Researcher: This site mixes exposed hydrophobic side chains with acidic ones along its strands, so a binder must cover greasy surface while accommodating charge. The target is a T9SS type A sorting domain-containing protein from Taibaiella lutea: MPPNTEMFRYYSLVAEADVTCQVYDIAGRMVHNETFKASKGGNGMLMDFSSFKNDYYILKLTGKGIEDSYKFKKNNSTNNR

The starting antibody Fv is: VH: QVQLQQPGSELVRPGASVKLSCKASGYSITLFRTHWVKQRPGQGLEWIGNINPVYGEINYNEKFKRKATLTVDTSSNTAYMELSSLTSEDSAVYFCTVRHNAYWGQGTSVTVSS VL: DVVMTQTPLSLPVSLGDQASISCRSSQSLVDSDGDTYLHWYLQKPGQSPKLLIYKLFLKLSGVPDRFSGSGSGTDFTLKISRVEAEDLGVYFCSQSITYPLTFGGGTKLEIK

Modeller: The structures and the direction of each binding change are computed, with no measurement to confirm them. Numbering is sequential along each chain. HC and LC mark the antibody's heavy and light chains; unlabelled residues are the target's.

Researcher: Does HC G26H/F32V with LC S96Y bind more tightly than the starting baseline?

Modeller: No, predicted binding is far weaker. HC Phe32 normally rests against His32, Met47, Asp48 and Phe52, while the other two positions only graze the target. Losing that ring is a plausible cause, but the changes come together and the mutant cannot be placed reliably.

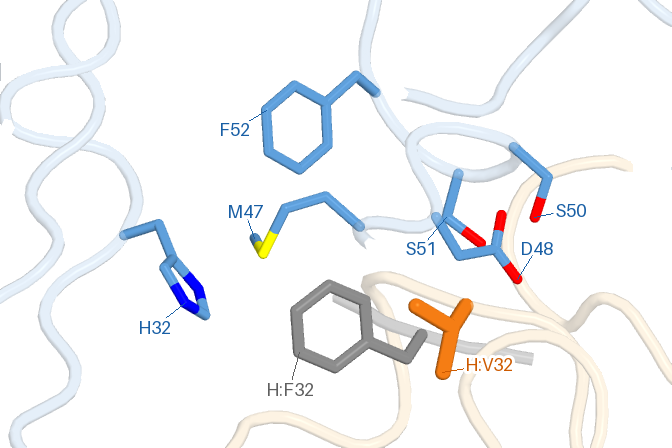
HC F32V near target His32, Met47, Asp48 and Phe52, with the old side chain gray, the new one orange and target residues blue. Throughout, dashed lines are the polar contacts of just the one model drawn; the discussion ignores those that don't recur across predictions.

Researcher: Does HC G26F compromise recognition?

Modeller: No, predicted recognition is about the same. Like the glycine, the ring only skims His32 and Asn33, apparently finding little to grip.

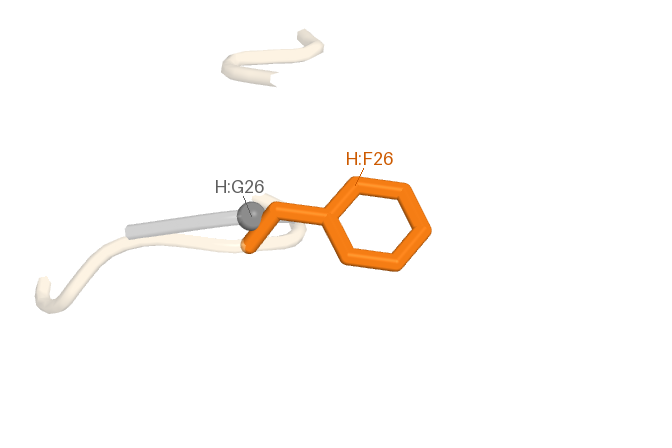
HC G26F, with no target residue close enough to draw.

Researcher: Would HC V54I be worth keeping?

Modeller: No, predicted binding declines. Valine sits against Ser51, whereas isoleucine hardly reaches it, and HC Asn52 loses its hydrogen bond there. Extra hydrocarbon may fit poorly beside this small polar residue.

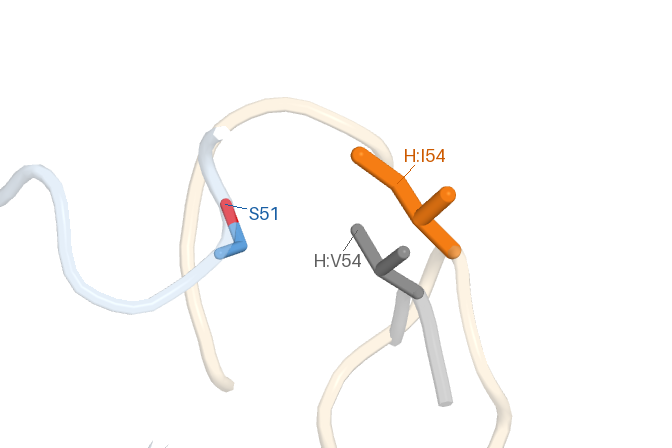
HC V54I beside target Ser51.

Researcher: Is HC F32N/H100F with LC L58F a tighter or looser binder than the baseline?

Modeller: Far looser, by prediction. HC Asn32 keeps only Asp48, giving up His32, Met47 and Phe52. HC Phe100 retains the histidine's partners and adds Arg81, and LC Phe58 still meets Phe8. Lost hydrophobic coverage is a suspect, though no change is isolated.

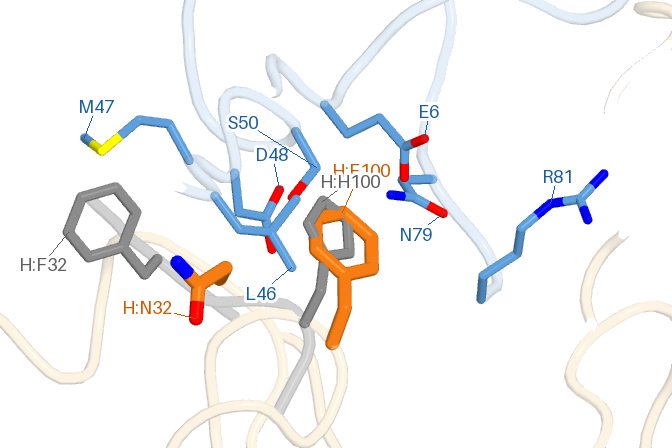
HC F32N/H100F near target Glu6, Leu46, Met47, Asp48 and Arg81.

Researcher: Is binding enhanced by HC R33K/R99Q/H100F?

Modeller: No, modelled binding is greatly diminished. HC Arg99 forms a salt bridge with Glu34, hydrogen-bonds to the Leu46 backbone and contacts Met47; glutamine merely lies against Asp48. HC Phe100 shifts to His32, Glu34 and Met47, and HC Lys33 bonds to Ser51 and Arg81. Removing a positive charge among acids may hurt, but the effects cannot be separated.

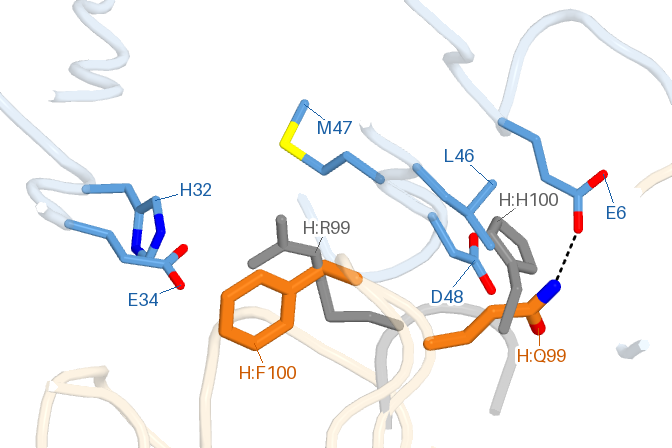
HC R99Q/H100F near target Glu34, Leu46, Met47 and Asp48, with the old binder laid onto the new pose.

Researcher: Does LC L60P/S61K/S96M bind more tightly?

Modeller: No, binding is predicted to be much weaker, with no trustworthy placement. LC Ser61 normally hydrogen-bonds to Asn43 and Gly44, while the other two positions make glancing contact. Lysine could disrupt those bonds, or proline could distort the loop.

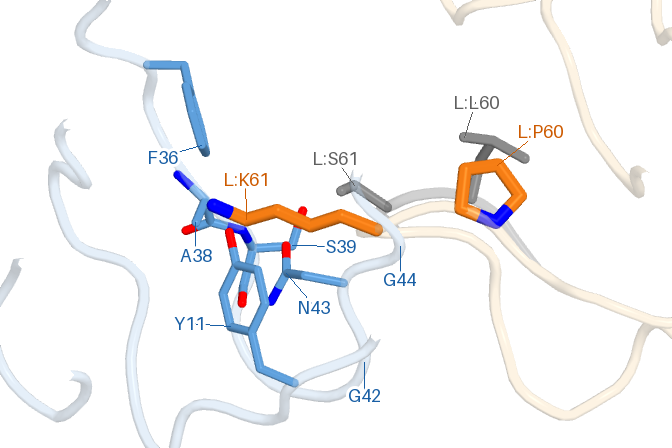
LC L60P/S61K laid onto the earlier design's pose, near target Gly42, Asn43 and Gly44.

Researcher: Does LC S61Y compromise recognition?

Modeller: Yes, predicted recognition suffers. Tyrosine still touches Asn43 and keeps the backbone pairing with Gly44, but the serine's side-chain hydrogen bonds to both disappear. A short hydroxyl seems to have the reach this spot needs.

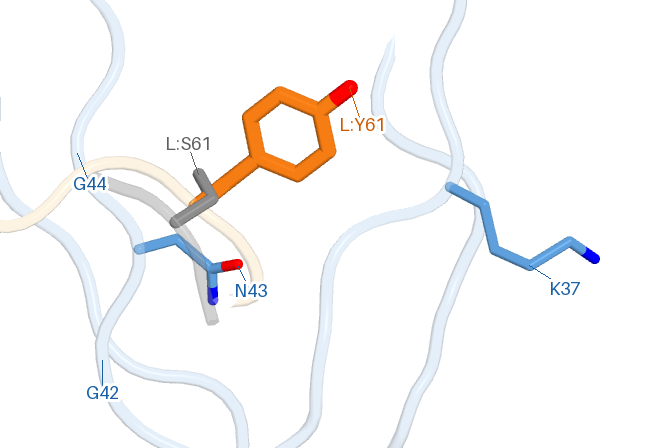
LC S61Y beside target Asn43 and Gly44.

Researcher: If HC F32I were adopted, would it be worth keeping?

Modeller: No, predicted binding declines sharply. Isoleucine leaves His32, Met47, Asp48 and Phe52 and just brushes Ser51. This single change suggests that the broad, flat ring matters beyond hydrophobicity alone, consistent with the valine and asparagine mutants.

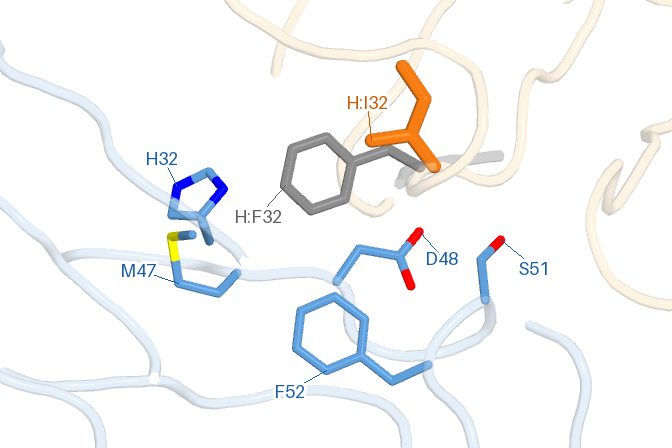
HC F32I near target His32, Met47, Asp48, Ser51 and Phe52.

Researcher: Is the HC H100Q mutant tighter or looser?

Modeller: Looser, as modelled. Glutamine keeps contact with Glu6, Leu46 and Asp48, and even adds hydrogen bonds to Asp48. Elsewhere, HC Gln1 leaves Phe36 and HC Phe32 leaves Phe52, but the contacts offer no clear explanation.

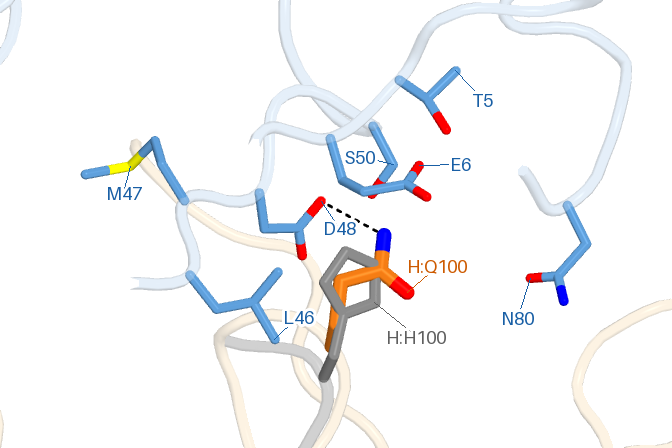
HC H100Q among target Glu6, Leu46 and Asp48.

Researcher: Is binding enhanced by HC L31V?

Modeller: Yes, predicted binding is enhanced, and this becomes the baseline. Valine retains His32 and Phe52 while its backbone gains a hydrogen bond to Ser51. HC His100 adds bonds to Asp48 and the Thr5 backbone. The shorter side chain may let the loop settle better, although HC Phe32 loses Phe52 and HC Asn52 loses its Ser51 bond.

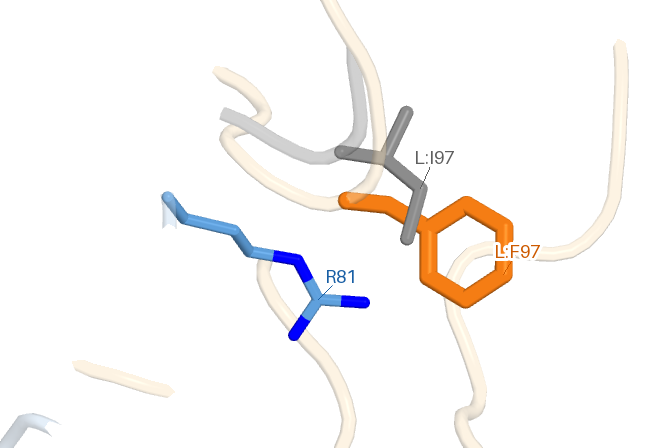
LC I97F beside target Arg81.

Researcher: Taking the starting design, before HC L31V is adopted, does LC I97F bind more tightly?

Modeller: No, predicted binding is essentially unchanged. A marginal contact with Arg81 becomes a hydrogen bond from the binder's backbone, but the ring finds no partner. Only HC L31V carries forward.

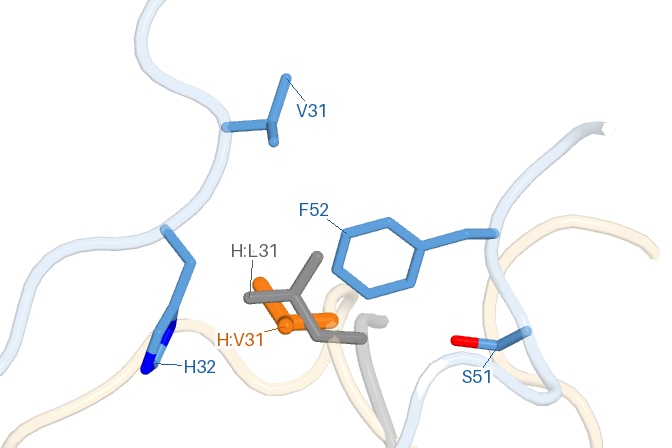
HC L31V near target His32, Ser51 and Phe52.

Researcher: Does LC Y54M compromise recognition on the new baseline?

Modeller: Yes, severely, in the prediction. Methionine keeps Leu46 and reaches Phe8, but loses the tyrosine's contact and hydrogen bond with Glu6. A ring tipped with a hydroxyl probably serves both the greasy and the acidic neighbour.

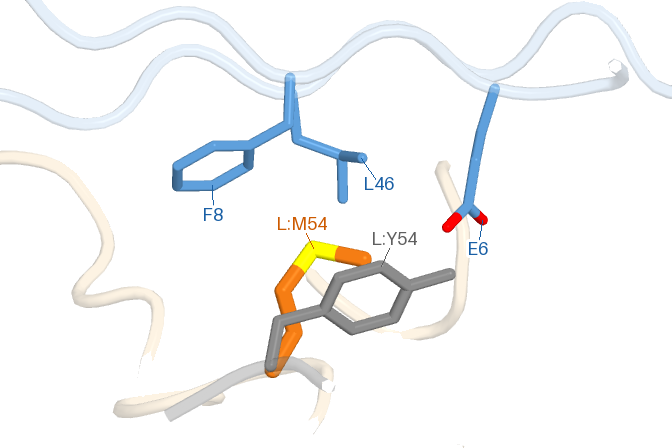
LC Y54M near target Glu6, Phe8 and Leu46.

Researcher: Would LC D33E be worth keeping?

Modeller: Yes, predicted binding improves, and it joins the baseline. The longer acid moves from Pro2 to Pro3, while LC Tyr37 replaces LC Tyr54 in hydrogen-bonding to Glu6. Charge is unchanged, so reach may explain the gain.

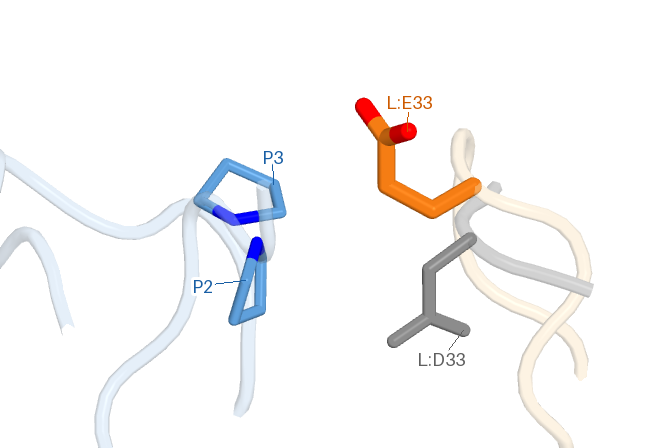
LC D33E beside target Pro2 and Pro3.

Researcher: Relative to that baseline, is HC H100K tighter or looser?

Modeller: Neither; predicted affinity roughly matches, so histidine stays. Lysine forms a salt bridge with Asp48 and reaches Arg81, but both it and LC Tyr37 lose Glu6. Gains and losses may cancel.

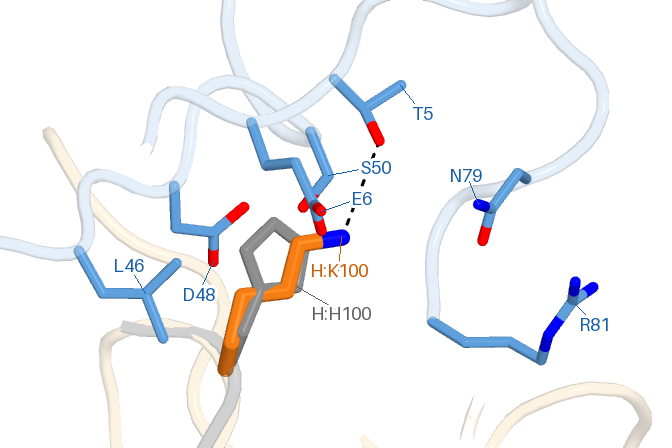
HC H100K near target Thr5, Glu6, Leu46, Asp48 and Arg81.

Researcher: Is binding enhanced by HC V54N with LC K55N/T98Q?

Modeller: Yes, computed binding is enhanced, and all three are kept. HC Asn54 turns a faint contact into a hydrogen bond with the Ser51 backbone. LC Asn55 gives up the lysine's salt bridge to Glu6, and LC Gln98 newly grazes Met1. HC Arg99 switches from Glu34 to Glu6. Amid this rearrangement, no single change can take the credit.

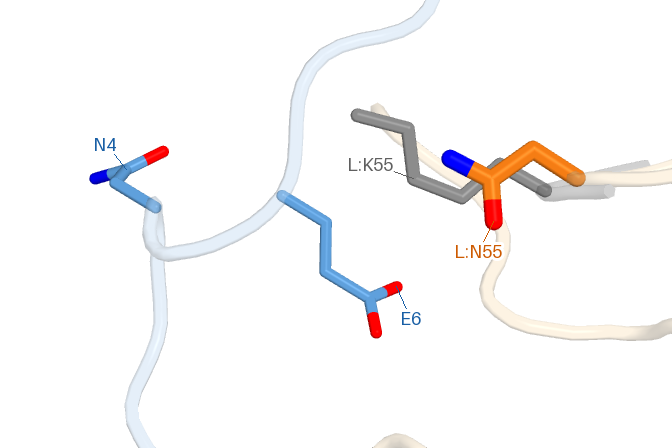
LC K55N near target Asn4 and Glu6.

Researcher: Which design is best overall?

Modeller: The one carrying HC L31V/V54N and LC D33E/K55N/T98Q. Its interface is confidently modelled, and it is predicted to bind far better than the start: VH: QVQLQQPGSELVRPGASVKLSCKASGYSITVFRTHWVKQRPGQGLEWIGNINPNYGEINYNEKFKRKATLTVDTSSNTAYMELSSLTSEDSAVYFCTVRHNAYWGQGTSVTVSS VL: DVVMTQTPLSLPVSLGDQASISCRSSQSLVDSEGDTYLHWYLQKPGQSPKLLIYNLFLKLSGVPDRFSGSGSGTDFTLKISRVEAEDLGVYFCSQSIQYPLTFGGGTKLEIK

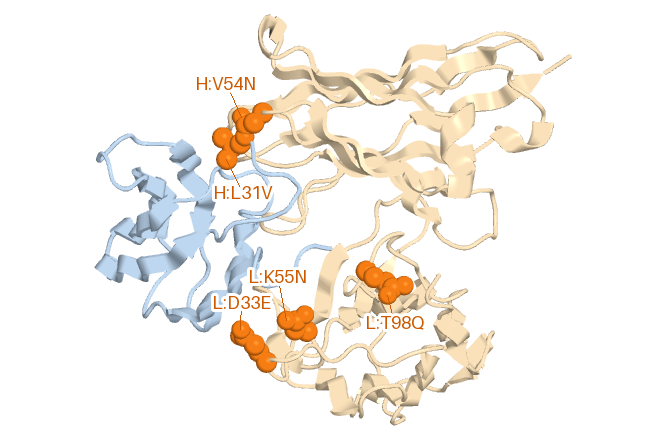
The final complex, with the target pale blue, the binder pale orange and side chains that differ from the start as orange spheres.

Researcher: What does this target want from a binder?

Modeller: The predictions favor an aromatic HC Phe32 over His32, Met47 and Asp48, with a compact HC Val31 beside it. They favor LC Tyr54 between Glu6 and Leu46, and a small hydroxyl at LC Ser61 for Asn43 and Gly44. Near the acids, histidine or lysine suits HC position 100 better than glutamine, and glutamate is preferred to aspartate at LC position 33. A positive HC Arg99 and a polar HC Asn54 also appear useful, though that evidence comes from combined changes. The predictions argue against removing the rings at HC Phe32 or LC Tyr54, enlarging LC Ser61, or adding hydrophobic bulk at HC position 54.